# Shaping a nanobody against holo-[acyl-carrier-protein] synthase

A glutamate projected from a helix of bacterial holo-[acyl-carrier-protein] synthase, with an aspartate and an isoleucine close by. Those side chains, along with a neighbouring helix and its loops, formed the site for a 118-residue nanobody. All structures and binding outcomes here were computed predictions, not laboratory measurements.

Target sequence: MSTHKIKKPGIMVAGIGVDIVSVQRIRKLSEKWPLHFGNKIFTDAEIEYCTSKTGSAVFQSFAVRFAAKEAFKKALTAAGKNLFLNWKDVWVAHSKDDVPVLQFSNRLKNETAHWRFHVSLSHESTVAVAVVLIETKD

Starting nanobody: QVQLVESGGGLVRPGGSLRLSCAASGSITDLLVVGWYRQAPGKQRELVARILYTGYTYYADSVKGRFTISRDNAKNAVYLQMNSLKPEDTAVYYCNAKQLGALWLEYWGQGTQVTVSS

This is the structural model for those sequences.
């Protein structure tokens, strides 16, 4: 009786990364470096988005984007890539459905083109978390 | 302790132009973002345009292509050039500035009336 082998799907998880960031850490960085903090870490589009929020949501939005950049780095390492990354080489943007997505600088586009990236963000008053999942393409 | 004073509002016919000015008492180079908001009668205040200290600009969809925000560091002022004005642009226009630190510091002007009517 021959066994029928099921072909593996052509899409596999290549890596996953998670990062947790204290919102207070972001507040302390912004206090110490009020313009340089934003400009060194976040794109102008990220700064504009985060500053469109009110109250504590501003710092929470910065914190979760910081976590997303760190989670991306961890996901790449888990996928066997040890790339030199500048802070602004990856950022959170939103699709037309207001779903967070990762975007990349031209510098990274060739090195990331053969993968699909997923990001999920969550935050509350004190803590932000981001998860990045790397998926192989067909 | 930043004080914001708007000027340049008034009455204009549809299709006309106005230029709003926002003068700041402190240096605008210390402000992370400066912007214009508007509130029409019976409506919630809405964002019109923002400019970051880097020069990056953002516009609401309803004003893209018609309005231009700019800054002049030498005059310590932010401007909103409003072209092709429509009756729907009728509102009180407010200058807003935000400063990042340990806390958000947010400053509002008193507002300037813009009325677009035939």
């Amino acid at each position: 009786m021959s066994t029928h082998k099921i072909k593996k799907p052509g899409i596999m998880v290549a890596g996953i990364g998670v990062d947790i960031v204290s919102v207070q850490r972001i507040r302390k960085l912004s206090e110490k470096w009020p313009l340089h903090f934003g400009n060194k870490i976040f794109t102008d589009a990220e700064i504009e988005y985060c500053t469109s929020k009110t109250g504590s949501a501003v710092f929470q939005s910065f914190a979760v984007r910081f976590a997303a950049k760190e989670a991306f780095k961890k996901a790449l390492t888990a996928a066997g890539k040890n790339l030199f990354l500048n802070w602004k080489d990856v950022w959170v943007a939103h699709s037309k459905d207001d779903v967070p997505v990762l975007q990349f600088s031209n510098r990274l586009k060739n090195e990331t083109a053969h993968w699909r990236f997923h990001v999920s963000l969550s935050h509350e008053s004190t803590v932000a978390v981001a998860v990045v999942l790397i998926e192989t393409k067909d | 302790q930043v004080q914001l004073v708007e000027s340049g509002g008034g009455l204009v016919r549809p299709g006309g132009s106005l230029r709003l000015s926002c003068a700041a008492s402190g240096s605008i180079t210390d402000l992370l973002v400066v912007g214009w908001y508007r509130q029409a009668p019976g409506k919630q205040r809405e964002l019109v345009a923002r400019i970051l200290y880097t020069g990056y600009t953002y516009y609401a969809d309803s004003v893209k292509g018609r309005f231009t925000i700019s800054r002049d560091n030498a005059k310590n002022a932010v401007y909103l050039q409003m072209n092709s004005l429509k009756p729907e642009d009728t509102a009180v226009y407010y200058c807003n500035a935000k400063q990042l630190g340990a806390l958000w510091l947010e400053y509002w002007g008193q507002g300037t009336q813009v009325t677009v009517s035939s």

Residues are numbered sequentially along each chain, without an antibody numbering scheme. Every edit was made to the nanobody and compared with the reference, meaning the best design up to that point.

At the start, the nanobody's CDR2 loop covered the target's Asp44, Ile47 and Glu48, with its Arg50 forming a salt bridge to that glutamate. CDR1 also touched Ile47, while CDR3 stretched from the target's Ser30 and Glu31 to Val58 and Phe59.

## Trial 1

With Tyr53 to Arg in CDR2 and Ala102 to Val in CDR3, the design ranked far worse. Tyr53 had rested against the target's Leu35 and hydrogen-bonded to its backbone, while Ala102 had touched the target's Glu31. The variant had no reliable docked position, so neither new side chain could be assessed or blamed individually.

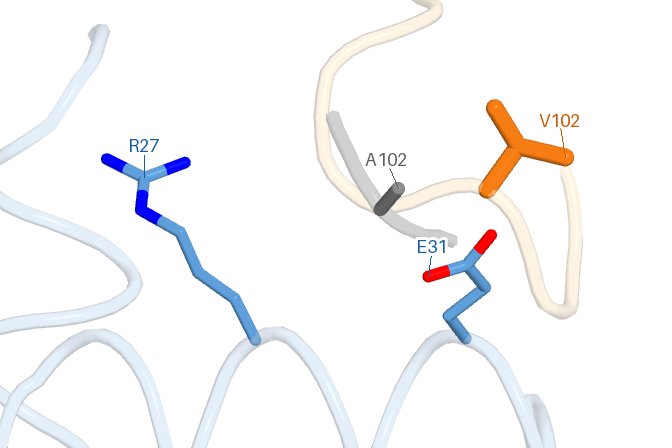
Ala102 to Val near the target's Arg27 and Glu31, with the variant laid onto the earlier pose, the old side chain in gray, the new one in orange and target residues in blue. Dashes in these pictures mark polar contacts in a single prediction; only those that persist from model to model count as bonds in the text.

## Trial 2

Leu32 to Ile in CDR1, paired with Tyr53 to Phe, was predicted to bind better. Leu32 had reached only the target's Ile47, whereas isoleucine also met Leu35 and Thr51. Phe53 gave up tyrosine's hydrogen bond but stayed against the target's Leu35 and added Asn39. Broader nonpolar packing plausibly outweighed the lost bond, though the two contributions could not be separated. Both edits entered the reference.

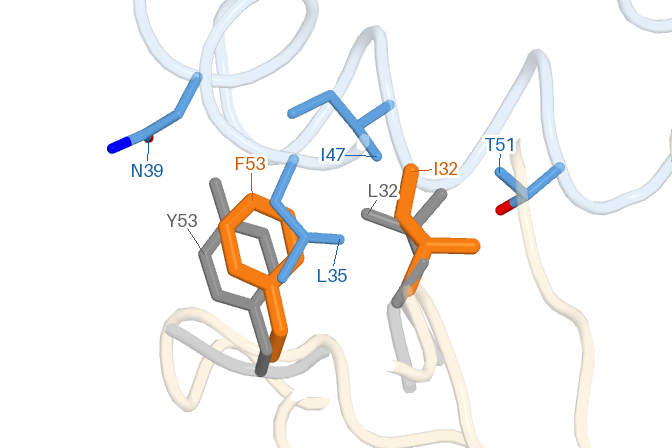
Leu32 to Ile and Tyr53 to Phe, with the target's Leu35, Asn39, Ile47 and Thr51.

## Trial 3

The modelled interface deteriorated sharply with Leu52 to Pro. This CDR2 leucine had lain across the target's Asp44, Ile47 and Glu48, and the variant yielded no trustworthy pose. Proline has less reach and constrains the backbone, either of which could have disturbed the fit.

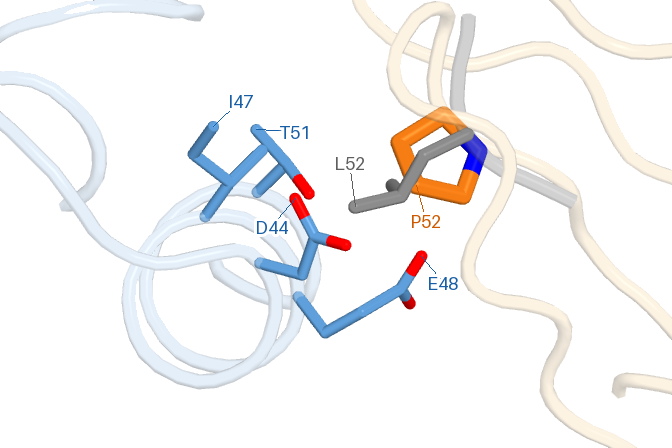
Leu52 to Pro beside the target's Asp44, Ile47, Glu48 and Thr51.

## Trial 4

Leu31 to Val in CDR1, together with Leu52 to Thr, ranked far worse. The nanobody's Leu31 had made no consistent contact, and valine only grazed the target's Leu35. Thr52 kept just a faint touch on the target's Ile47, in place of leucine's broad coverage. A few contacts appeared elsewhere, but the shorter, more polar residue at 52 was the likelier source of trouble.

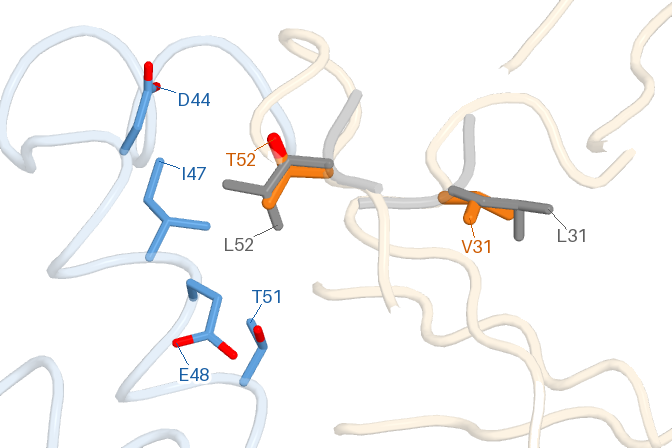
Leu52 to Thr and Leu31 to Val, with the target's Asp44, Ile47, Glu48 and Thr51.

## Trial 5

A variant carrying Leu52 to Phe and, in CDR3, Leu103 to Pro was predicted to bind far worse. Leu103 had only brushed the target's Phe59, and the new complex was too uncertain to interpret. A rigid ring may have fitted poorly where Leu52 had nestled, but the proline could also have distorted CDR3.

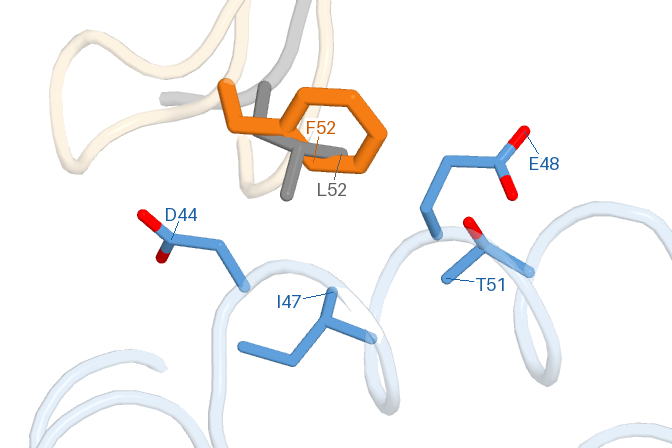
Leu52 to Phe among the target's Asp44, Ile47, Glu48 and Thr51.

## Trial 6

Ala102 to Phe left the ranking essentially unchanged. The ring kept alanine's contact with the target's Glu31 and extended to Arg27 and Lys28, while its backbone hydrogen-bonded to Arg27. Next door, however, the nanobody's Gly101 lost its backbone bond to the target's Ser30. The gains and losses may have cancelled, and the reference kept alanine.

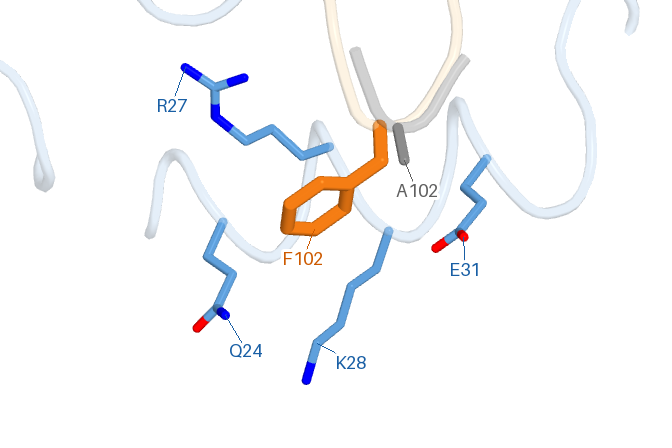
Ala102 to Phe alongside the target's Gln24, Arg27, Lys28 and Glu31.

## Trial 7

After Gly101 to Phe, the design ranked worse. Glycine's backbone bond to the target's Ser30 gave way to ring packing against Pro34. The nanobody's Leu100 and Ala102 also lost their respective contacts with Ser30 and Glu31, and its Ile32 left the target's Leu35. Having no side chain probably let glycine bring the loop close to the helix.

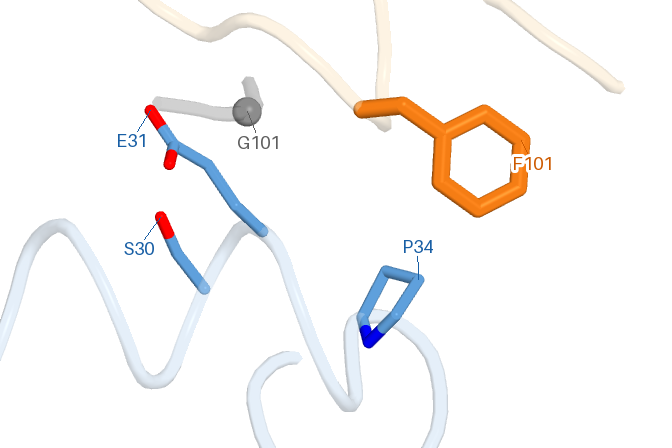
Gly101 to Phe near the target's Ser30, Glu31 and Pro34.

## Trial 8

Thr54 to Asn, in CDR2, was predicted to bind far worse. Both residues hydrogen-bonded to the target's Asp44, and the only loss was between the nanobody's Leu52 and the target's Glu48. Threonine's branched shape may have helped position the loop, but the contacts did not explain so large a drop.

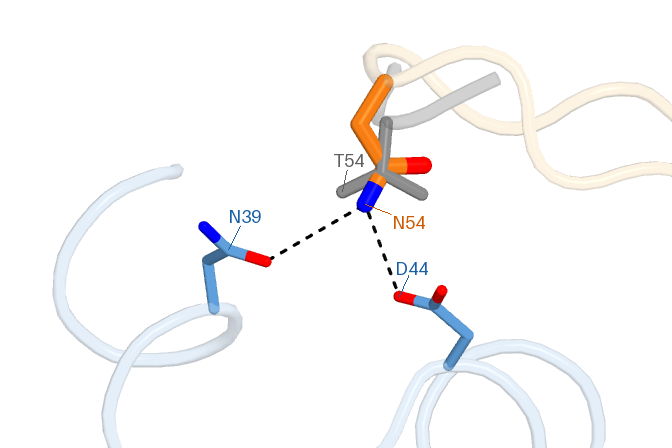
Thr54 to Asn beside the target's Asn39 and Asp44.

## Trial 9

The modelled interface improved with Trp104 to Phe in CDR3. The smaller ring met the same target residues, Thr51 and Val58, and the nanobody's Tyr56 regained a contact with the target's Ala45 that had disappeared in trial 2. Shedding tryptophan's bulk may have eased the fit, although the contacts offered little explanation. Phe104 was carried forward.

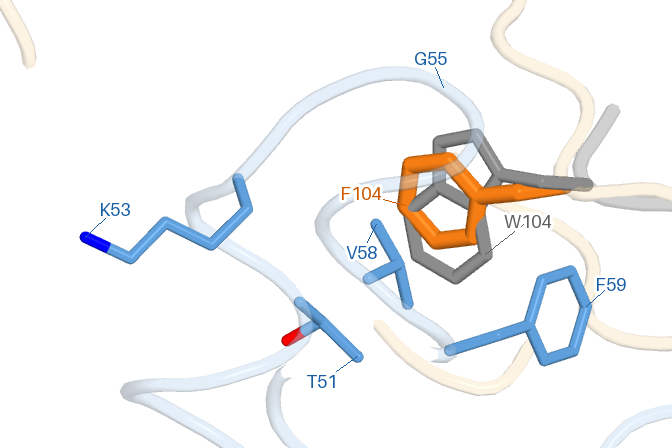
Trp104 to Phe, with the target's Thr51, Lys53, Gly55, Val58 and Phe59.

## Trial 10

Combining Ile32 to Pro with Gly101 to Leu gave a design that ranked far worse. Pro32 merely skimmed the target's Leu35, abandoning Ile47 and Thr51. Leu101 touched the target's Ser30 without glycine's hydrogen bond, and CDR3 shifted, losing contacts with the target's Glu31 and Phe59 while gaining others. Either edit could have been responsible.

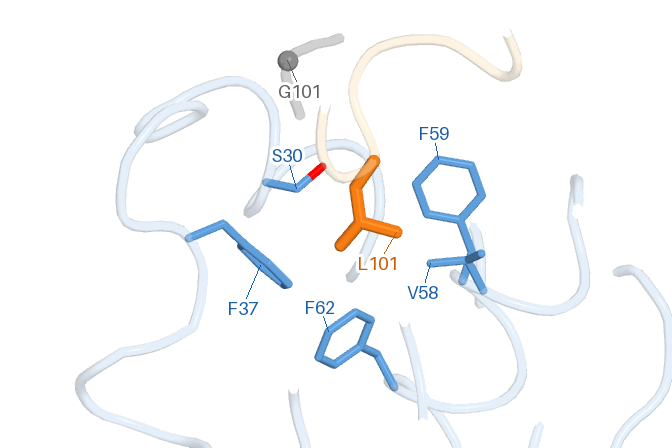
Gly101 to Leu, with the old binder laid onto the new pose, near the target's Ser30, Phe37, Val58, Phe59 and Phe62.

## Trial 11

Thr29 to Ile in CDR1 and Leu52 to Tyr together made the modelled interface deteriorate severely. The nanobody's residue 29 remained at the fringe of the target's Leu35. Tyr52 made only glancing contact with the target's Asp44, Ile47 and Glu48, while the nanobody's Ile32 and Arg50 lost contacts too. Every replacement of Leu52 so far had accompanied a steep fall, suggesting a space that suited leucine's particular shape.

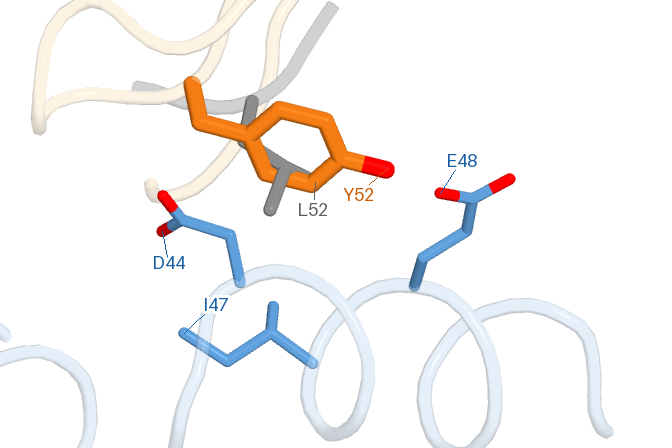
Leu52 to Tyr facing the target's Asp44, Ile47 and Glu48.

## Trial 12

With Leu100 to Asn and Ala102 to Pro, both in CDR3, predicted binding was far worse. Leu100 had packed against the target's Ser30, Phe59 and Phe62, but asparagine instead touched Pro34 and hydrogen-bonded to its backbone. Pro102 kept the target's Glu31 and gained Arg27, while the nanobody's Gly101 lost its bond to Ser30. Withdrawing leucine from an aromatic patch was a plausible cost, as was stiffening the loop.

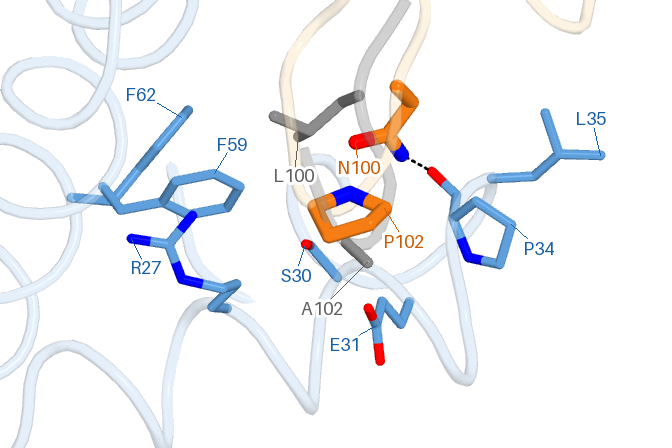
Leu100 to Asn and Ala102 to Pro, with target residues including Arg27, Ser30, Glu31, Pro34, Phe59 and Phe62.

## Trial 13

Thr29 to Ile returned, this time with Phe104 to Arg, and the design ranked about level with the reference. Ile29 again hardly met the target's Leu35. Arg104 made no lasting contact, and the nanobody's Gly101 lost its hydrogen bond, but its Val33 and Lys98 gained contacts with the target's Thr51. Those gains may have compensated, implying that a ring at 104 was dispensable. Neither edit was kept.

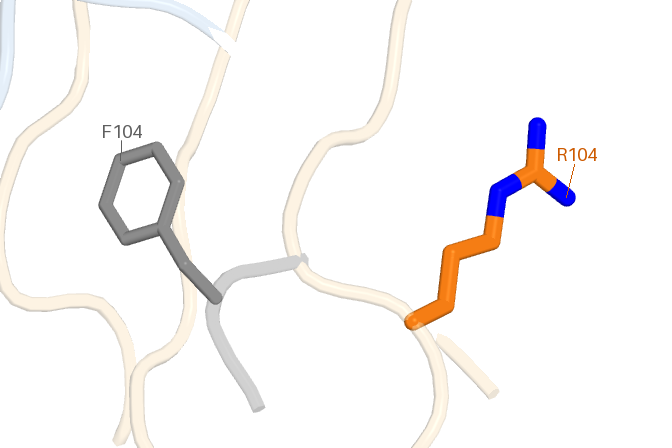
Phe104 to Arg, with the old binder laid onto the new pose and no target residue close enough to draw.

## Trial 14

Tyr58 to Lys in CDR2, along with Gln99 to Tyr in CDR3, ranked better. Lysine preserved tyrosine's packing against the target's Glu48 and added a salt bridge, joining the one from the nanobody's Arg50. Gln99 had lacked a stable contact, and tyrosine there only brushed the target's Pro34. The new charge pair was the more obvious explanation, though it was not tested alone. Both edits joined the reference.

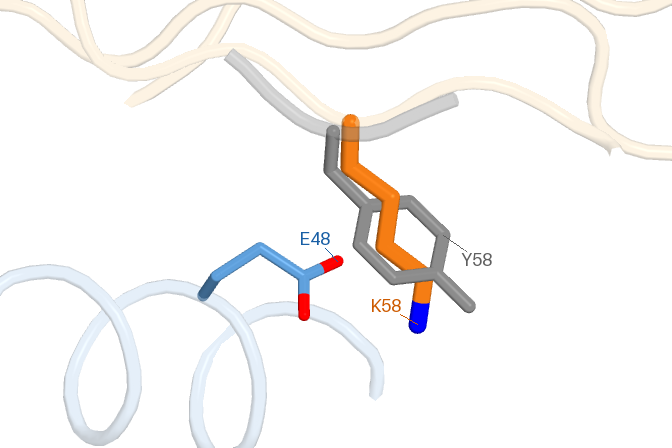
Tyr58 to Lys next to the target's Glu48.

## Trial 15

The modelled interface deteriorated greatly under Gly101 to Ile and Ala102 to Asn. Ile101 traded the backbone bond to the target's Ser30 for packing on Pro34, and Asn102 lost touch with Glu31. The nanobody's Leu100 also left the target's Phe59. This resembled trial 7 and again suggested that bulk at 101 displaced the loop, although asparagine may have contributed.

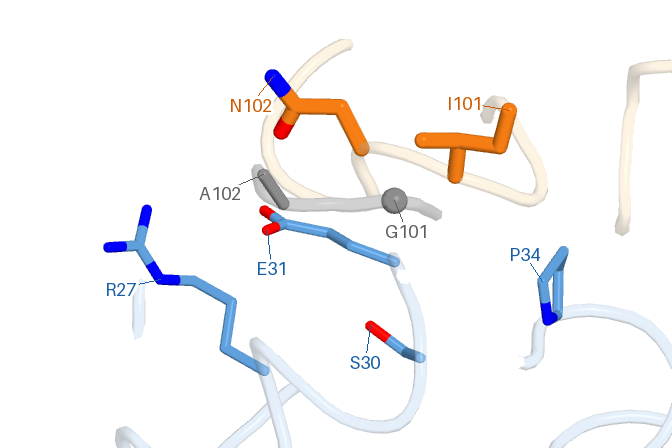
Gly101 to Ile and Ala102 to Asn near the target's Arg27, Ser30, Glu31 and Pro34.

## What this target wanted

The best design came from trial 14 and carried Leu32 to Ile, Tyr53 to Phe, Tyr58 to Lys, Gln99 to Tyr and Trp104 to Phe. It ranked far better than the start, with a confidently predicted interface.

Final nanobody: QVQLVESGGGLVRPGGSLRLSCAASGSITDLIVVGWYRQAPGKQRELVARILFTGYTKYADSVKGRFTISRDNAKNAVYLQMNSLKPEDTAVYYCNAKYLGALFLEYWGQGTQVTVSS

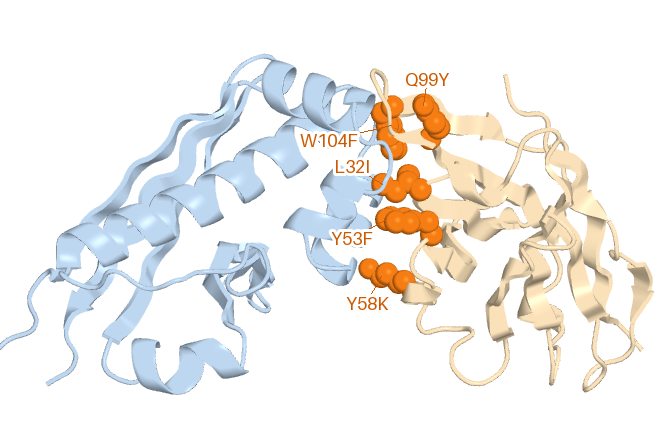
The final complex, with the target in pale blue, the nanobody in pale orange and side chains that differ from the start as orange spheres.

The predictions favored a closely fitted CDR2 over the acidic helix. That meant Leu52 across the target's Asp44, Ile47 and Glu48, Thr54 bonded to Asp44, and the positive charges of Arg50 and Lys58 at Glu48. Beside them, the nanobody's nonpolar Ile32 and Phe53 covered the target's Leu35.

In CDR3, the favored arrangement placed Leu100 against the target's Phe59 and Phe62, Gly101 close to Ser30, and Lys98 bonded to the backbone of Thr51. Nanobody position 102 accepted alanine or phenylalanine, and 104 did better with phenylalanine than tryptophan.

The predictions argued against replacing Leu52, putting asparagine at 54 or adding bulk at 101. Every variant with a new proline also ranked far worse, though most carried a second edit. Extra contacts alone were a poor guide, since the designs that advanced kept the core packing intact.